# Mutations in a minibinder against the Replication-relaxation protein from Terriglobales

Target sequence: MRYRKGCIAISDEYDLPVLLHIRNTRAITLNQLYRLLATEKSGIARRSVHWRLTRLEQAGLVLRITSSQFFRQPIFRITPLGLSYLEMRGHTLISLPSTGRQILNETQVFHALELVEIRLALRESGLLQTWQTELELASRNLVFYGGAAKDYDAFITLQTEEGAWQLALEYERTVKGSARYSDIRAVLNGDKTADAVLYLTSSHDVSHVLAIEMRGVKKTIGVALSEDFRRDLLRTPVLNIGAGHAVTSFREFLHAAPRATKATDREFLSAL

Starting binder: MKRSSSEEEFRRRRKALFQIIEALYFLYKGYKKNGSFSKKQIKALKTLRRQFFRQLKYFKRNGYSPSDFFFFFFR

The two are predicted to dock like this:
Amino acid sequence: MRYRKGCIAISDEYDLPVLLHIRNTRAITLNQLYRLLATEKSGIARRSVHWRLTRLEQAGLVLRITSSQFFRQPIFRITPLGLSYLEMRGHTLISLPSTGRQILNETQVFHALELVEIRLALRESGLLQTWQTELELASRNLVFYGGAAKDYDAFITLQTEEGAWQLALEYERTVKGSARYSDIRAVLNGDKTADAVLYLTSSHDVSHVLAIEMRGVKKTIGVALSEDFRRDLLRTPVLNIGAGHAVTSFREFLHAAPRATKATDREFLSAL
Amino acid sequence: MKRSSSEEEFRRRRKALFQIIEALYFLYKGYKKNGSFSKKQIKALKTLRRQFFRQLKYFKRNGYSPSDFFFFFFR
Repeated sequence: MRYRKGCIAISDEYDLPVLLHIRNTRAITLNQLYRLLATEKSGIARRSVHWRLTRLEQAGLVLRITSSQFFRQPIFRITPLGLSYLEMRGHTLISLPSTGRQILNETQVFHALELVEIRLALRESGLLQTWQTELELASRNLVFYGGAAKDYDAFITLQTEEGAWQLALEYERTVKGSARYSDIRAVLNGDKTADAVLYLTSSHDVSHVLAIEMRGVKKTIGVALSEDFRRDLLRTPVLNIGAGHAVTSFREFLHAAPRATKATDREFLSAL
Repeated sequence: MKRSSSEEEFRRRRKALFQIIEALYFLYKGYKKNGSFSKKQIKALKTLRRQFFRQLKYFKRNGYSPSDFFFFFFR
């Protein structure tokens, strides 16, 4: 049975989760979206997700990017119409309104896709309890009354056998200028929303610069290669900048981070 | 045109309206403290205002009282 031409019936049960994932990740592949949905609901078929994306594309709610010198597989992004649809259903992000600009260059797409891979590695291993995306954090931080707040790439809660742990994630692909790091250190020191930050990097060169530039930051700061983290998870070697540049497993790094008692306060302000 | 009146949609929109009201309240408190809004905060206010009235329209169309939305301002 086909929907009428120009009139697509959108299911709140099935289409809202798809649209929310596409919006919140900024850019995502079919495979990544399928994997996210499969961890949330058993029995989801890949071709069902593909069919649903095709319908959402035909309705103008998502945009498929199939031909690019820089991407090996189709990339999906939400459209202004898709954002407006979500807003009408009570799903507003003030950091990404339907009337705002939605420009994402190739570097930002690669950054977004890697964050989804990190999320999936944690989710598929059973460690990930919650993942708040950068857009969700930015929305909350616009109304944050309690002081300075940094828009991290993600804020996560991990569940291990020892308990629940909260930390911010940053993914760094390239080295920044000296003055930029001075600003970053000031923002990190002033930030009231995270006590521990894990920097995931594209290369040893970026890791080494972070190890130097993040000295003296008054937070628990860990550095690890993104590739190692996706593969090794809790066994990943993490450089703890504040502990004399000690290298420990990520499991041991987590024990230096605060427990998840602050998640309740964040959830009160989250959803915008 | 008839909108689904499913209980789940009502709960989601009520939660969204409450969050919009709380966001506006916190922005107001920040304004009182700082004396100004940033450019990003001004854009957020415009978005929150637009979405407030959009959700209010849903509740009015479905027979809900406006007074149910303002109860929390008087605590």

All structures and binding effects described here came from computation, not measurement.

## R12Q, R13W and L27Y

Carrying these three helix 1 mutations, the complex was predicted to be less stable than the starting one. Binder R12 had formed a salt bridge with target D12, R12 and R13 had hydrogen-bonded to the backbone of target R89 and M88 respectively, and L27 had rested on target V143. The mutant could not be placed reliably, leaving the cause uncertain, and the starting design was kept.

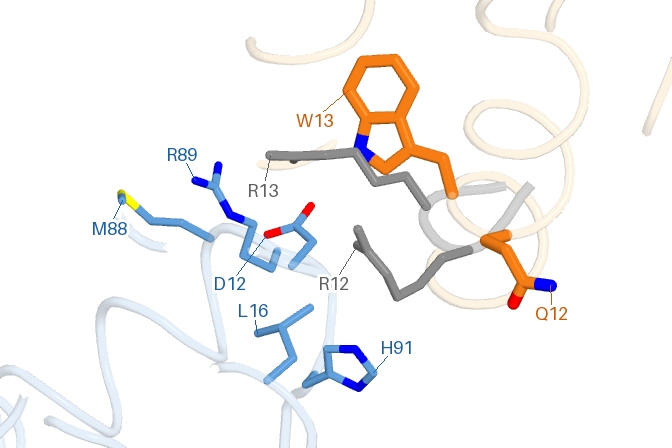
R12Q and R13W overlaid on the earlier pose near target D12, M88, R89 and H91, with old side chains gray, new ones orange and target residues blue. In every panel, a dashed line is a polar contact in that particular model; the text follows the consensus of the predictions, so the two can differ.

## R12H, F26N, G30I and R54Y

After these mutations, the predicted affinity was higher. On helix 1, H12 gave up the salt bridge but kept the hydrogen bond to the target R89 backbone and added one to target H91. N26 lay against target V143 and F144, whereas F26 had touched F268 and L269. I30 gave target V143 and G146 a hydrophobic partner that glycine could not supply. On helix 2, Y54 traded a salt bridge with target E87 for packing against it. All four were carried forward, their separate contributions unknown.

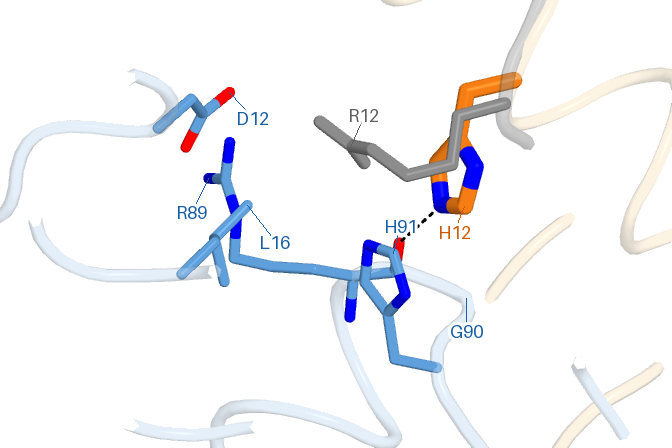
R12H beside target D12, R89, G90 and H91.

## A16E and A44V

This pair was likely a large setback, and was dropped. Binder A16, on helix 1, had sat against target G90, and A44, on helix 2, against target I94. No dependable binding mode emerged for the mutant. Alanine suits close approaches, so a charged glutamate or a branched valine may have fitted poorly.

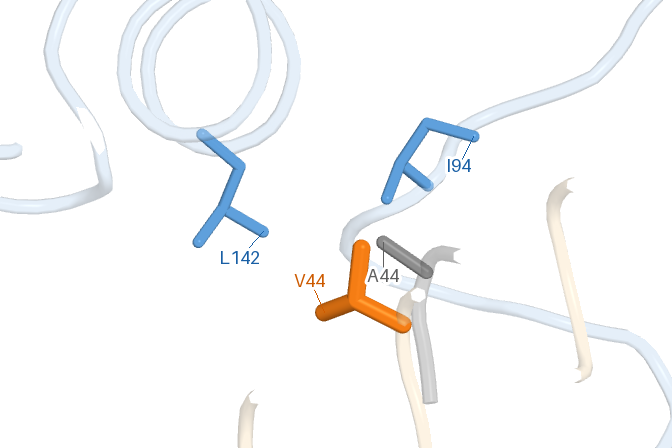
A44V overlaid on the earlier pose near target I94 and L142.

## E22S, N26T and R50K

These mutations left the binder about equally good in the predictions, and were not adopted. The pose shifted. S22 lost the glutamate's contact with target F268, while T26 stayed on target V143 and exchanged F144 for Y145. K50, though still positive, lost the salt bridge to target E87, which suggested that this ion pair was dispensable here.

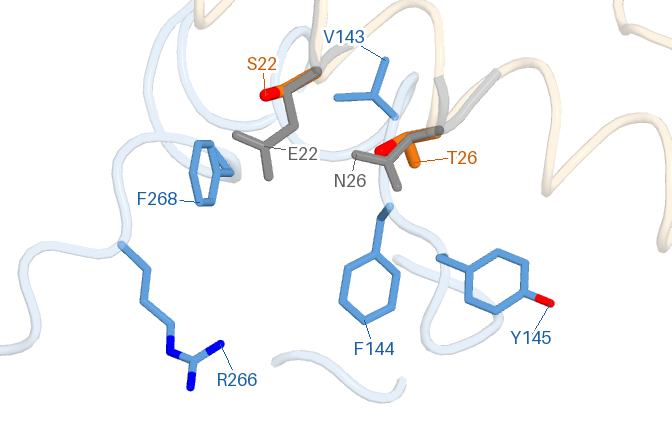
N26T and E22S near target V143, F144, Y145 and F268.

## H12N, R13N, A23G and Q55D

Carrying these mutations, the complex appeared far less stable in the model than the best design so far. In a shifted pose, N12 lacked histidine's hydrogen bonds to target R89 and H91. N13 still bonded to the target M88 backbone but no longer lay along R89. G23 lost the methyl group that had met target V143, and D55 only grazed target T92. Thinner packing along helix 1 plausibly contributed, and the set was discarded.

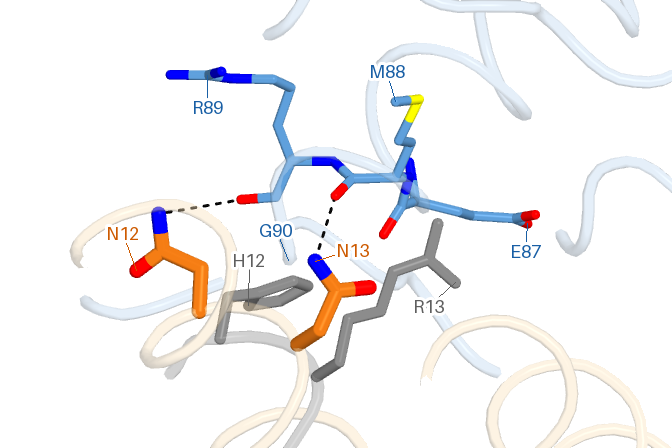
H12N and R13N near target M88, R89 and G90, with the old binder overlaid on the new pose.

## R13N, E22D and L48P

After these mutations, the computed affinity was much lower, and none was kept. Binder R13 had engaged target M88 and R89, E22 had touched target F268, and L48 had covered target I94. The mutant's position was too uncertain to assign contacts. Proline lacks the backbone NH that a helix needs, so disruption of helix 2 was one possible cause.

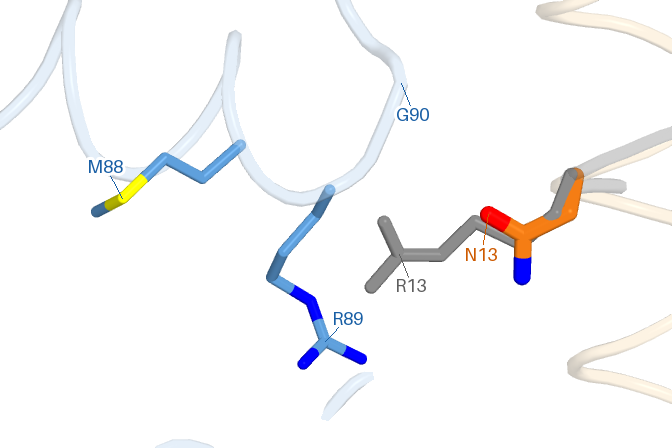
R13N overlaid on the earlier pose near target M88, R89 and G90.

## A23H, L48A and R50V

This combination was likely a setback, and was not retained. H23 reached target I94 as well as V143, but A48 scarcely met I94, and V50 could not pair with target E87. The pose shifted, and binder Y54 also left E87. Because the salt bridge had been lost before without evident cost, the reduced hydrophobic cover at position 48 or the added bulk at 23 seemed likelier causes.

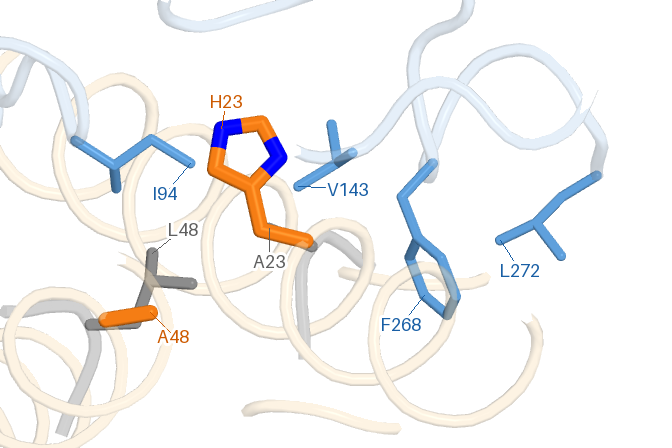
A23H and L48A near target I94, V143, F268 and L272.

## Q19S, K40E and Q41L

These mutations left a binder predicted to be weaker, and were rejected. S19 touched target L272 instead of A271. On helix 2, E40 largely withdrew from target L142. L41 lay against L142 and G146, but its hydrocarbon side chain could not replace glutamine's hydrogen bond to the L142 backbone. Binder H12 also lost its bond to the target R89 backbone, so both ends of the site gave up polar contacts.

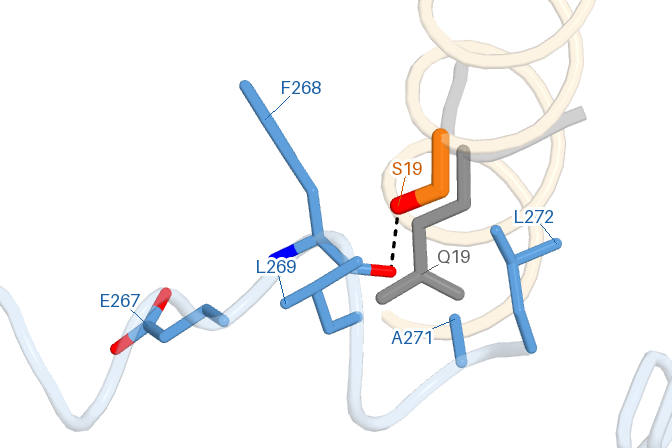
Q19S near target F268, A271 and L272.

## I20V, L27V, I30A and A44R

Carrying these mutations, the modelled complex appeared about as stable as the best design so far, which stayed in place. The binder adopted a different pose. V20 gained contact with target I94, V27 only brushed target G146, and A30 lost isoleucine's packing on target V143 and G146. R44 left target I94 for L142 and G147 and formed a salt bridge with target D151, perhaps offsetting that loss.

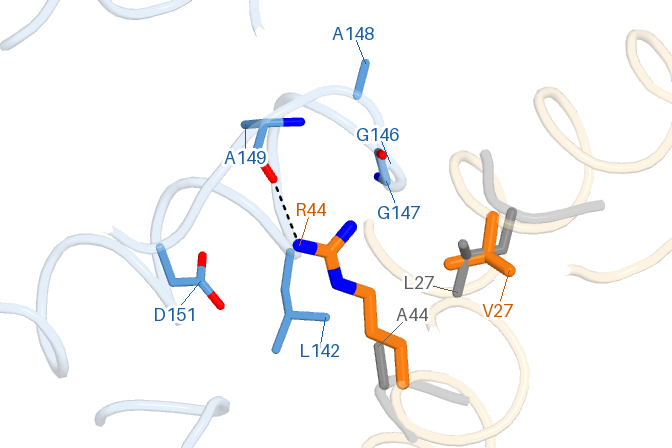
A44R and L27V near target L142, G146, G147 and D151, with the old binder overlaid on the new pose.

## Q19R and Q41R

After these two mutations, the expected affinity was higher, and both were carried forward. Where Q19 had touched target A271, R19 lay against F268 and L272 and hydrogen-bonded to the F268 backbone. R41 preserved the bond to the target L142 backbone. Arginine plausibly suited both sites because its long stem can pack while its tip donates to a carbonyl. Binder H12 and N26 also gained bonds to the backbone of target G90 and V143, respectively.

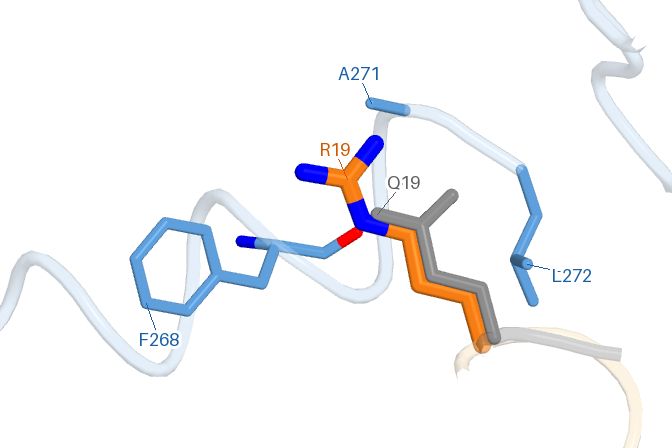
Q19R beside target F268, A271 and L272.

## R13L, R19Q, R50K and Q55D

These mutations were likely a setback, and were set aside. L13 lost the hydrogen bond to the target M88 backbone, and K50 the salt bridge to target E87. In the shifted pose, Q19 bonded to target G90 and T92 instead of F268, and D55 exchanged the target E87 backbone for a salt bridge with target R2. Binder H12 lost its bonds to target H91 and the R89 and G90 backbone. The new polar contacts apparently did not compensate.

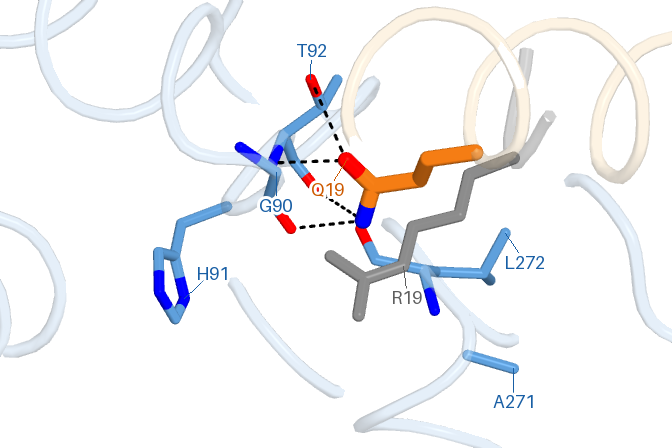
R19Q near target G90, T92 and L272, with the old binder overlaid on the new pose.

## E9Q and R41E

This pair left the binder much weaker by prediction, and was not kept. The pose changed, bringing the previously unengaged position 9 against target M88. E41 lost the hydrogen bond to the target L142 backbone and only skimmed G146 and A148. A carboxylate cannot donate to a carbonyl, which made R41E the more plausible cause, though it was not tested alone.

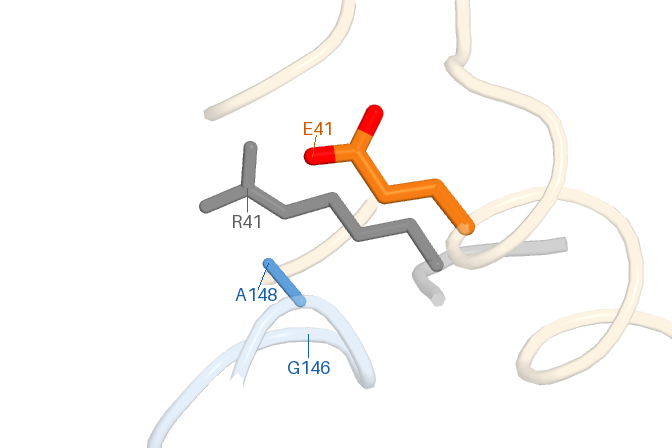
R41E near target G146 and A148, with the old binder overlaid on the new pose.

## R13Y, R41V, A44Y and Q51Y

Carrying these mutations, the complex was predicted to be far less stable, and they were dropped. Binder R13 and R41 had bonded to the backbone of target M88 and L142, Q51 had bonded to target E87 and T92, and A44 had been a small contact residue. No credible pose was found. Replacing three flexible polar side chains while adding three aromatic rings may have spoiled both hydrogen bonding and fit.

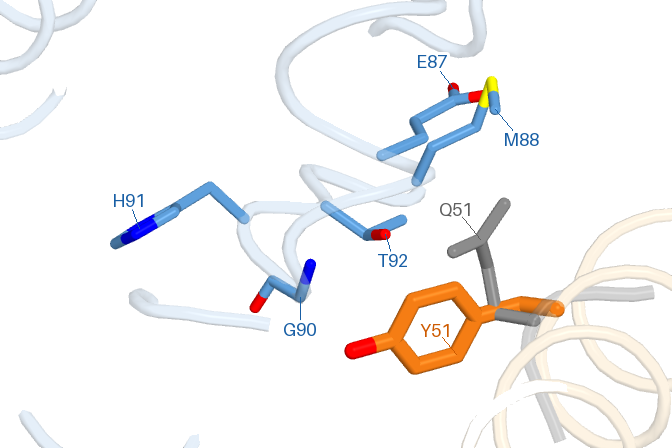
Q51Y overlaid on the earlier pose near target E87, M88 and T92.

## R19E, N26S, R41M and R50N

After these mutations, the modelled affinity was much lower, and the set was discarded. E19 and M41 lost the hydrogen bonds to the backbone of target F268 and L142, and N50 lost the salt bridge to target E87. S26 still bonded to the target V143 backbone. As the pose shifted, binder H12 also released the backbone of target R89 and G90. The result again suggested a need for donors facing the target's main chain.

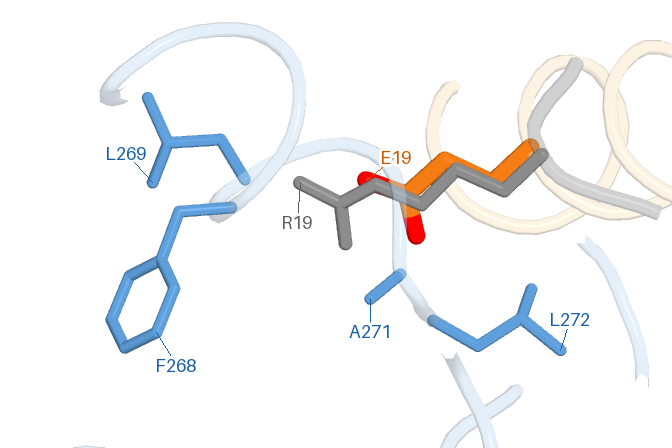
R19E near target F268, L269 and L272.

## E9K and K33I

This pair was likely a wash, and was not adopted. Neither glutamate nor lysine at binder position 9 held a lasting contact. I33 touched target Y145 more lightly than lysine had, while binder I30 gained target F144. Both helix 1 positions seemed tolerant of change.

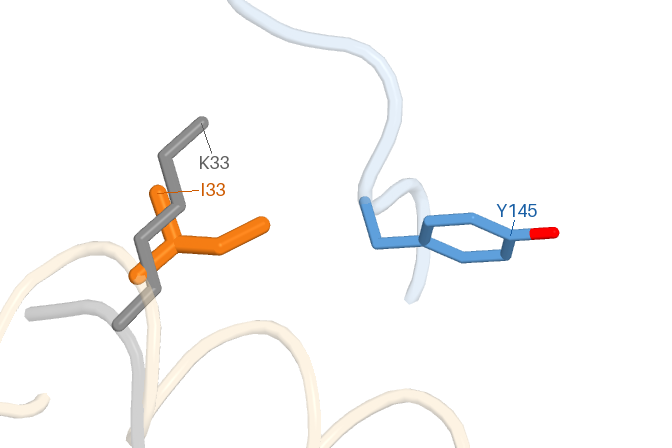
K33I beside target Y145.

## K29L, I42K and F53G

These mutations left a binder predicted to be stronger, and all three were carried forward. L29 lay against target Y145 as lysine had, offering the ring an uncharged, hydrophobic surface. Positions 42 and 53 on helix 2 had no persistent target contact before or after. Binder R13 gained a hydrogen bond to the target R89 backbone, but the contacts did not reveal which mutation mattered.

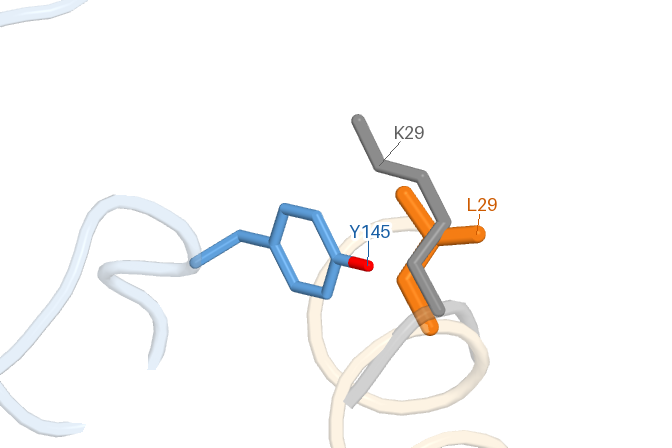
K29L beside target Y145.

## R13K, N26Q, K40R and A44M

Carrying these mutations, the computed complex appeared far less stable than the best design so far, and they were rejected. K13 kept the bond to the target M88 backbone but lost that to R89, and its charge lay close to that arginine's. Q26 lost the bond to the target V143 backbone. R40 formed a salt bridge with target D151, and M44 spread from target L142 onto S95, S139 and V143. However, the pose shifted, and binder L29 and I30 left target Y145 and V143, respectively. The added contacts apparently came at the expense of existing ones.

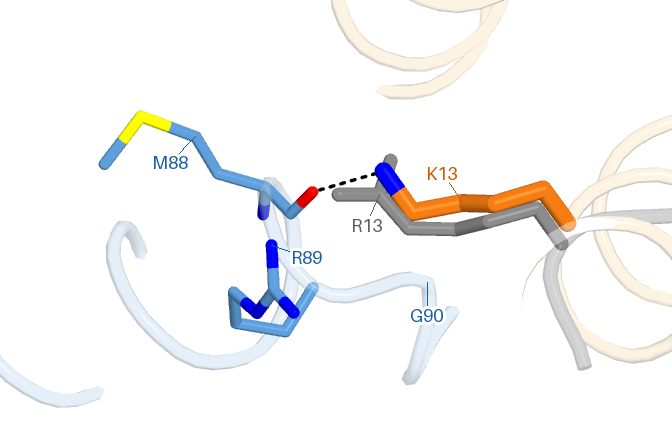
R13K beside target M88, R89 and G90.

## The resulting design

The best design overall combined R12H, Q19R, F26N, K29L, G30I, Q41R, I42K, F53G and R54Y. It was predicted to bind far better than the starting design, with a confidently modelled interface.

Final binder: MKRSSSEEEFRHRRKALFRIIEALYNLYLIYKKNGSFSKKRKKALKTLRRQFGYQLKYFKRNGYSPSDFFFFFFR

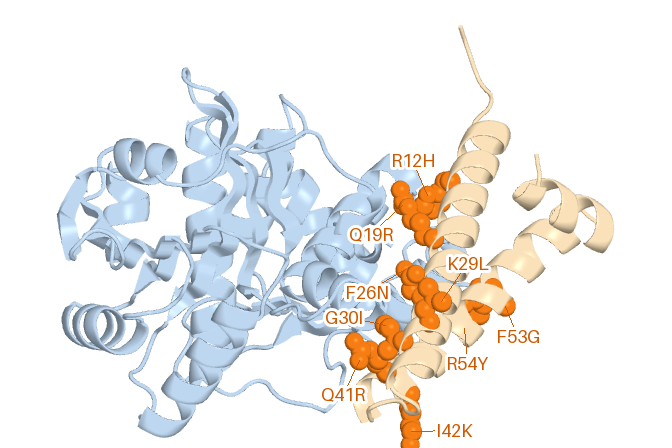
The whole final complex, with the target pale blue, the binder pale orange and the side chains that differ from the start shown as orange spheres.

## What the predictions favored

The predictions favored hydrogen-bond donors facing the target's backbone. Binder H12 and R13 held target M88 to H91, where a helix gives way to a loop, while N26 and R41 bonded to target V143 and L142. Every mutant that replaced R13 fared worse, as did every one that put a nonpolar or acidic residue at 41, although other mutations always came along.

Hydrophobic packing complemented these bonds. Binder A23, L27 and I30 met target V143, L29 and I30 met Y145, and T47 and L48 met I94. R19 ended up against target A271 and L272, without its earlier backbone bond. Around target E87, the favored design placed hydrogen-bonding glutamines at 51 and 55, an aromatic ring at 54 and arginine at 50, whose salt bridge seemed expendable.

The results argued against acidic residues at binder positions 16, 19, 41 and 55, and against shrinking L48 or replacing it with proline. Alanine was the safest choice at 44, where a larger residue, arginine, broke even only in a different pose. New salt bridges brought no predicted gain when established backbone bonds or packing were lost with them.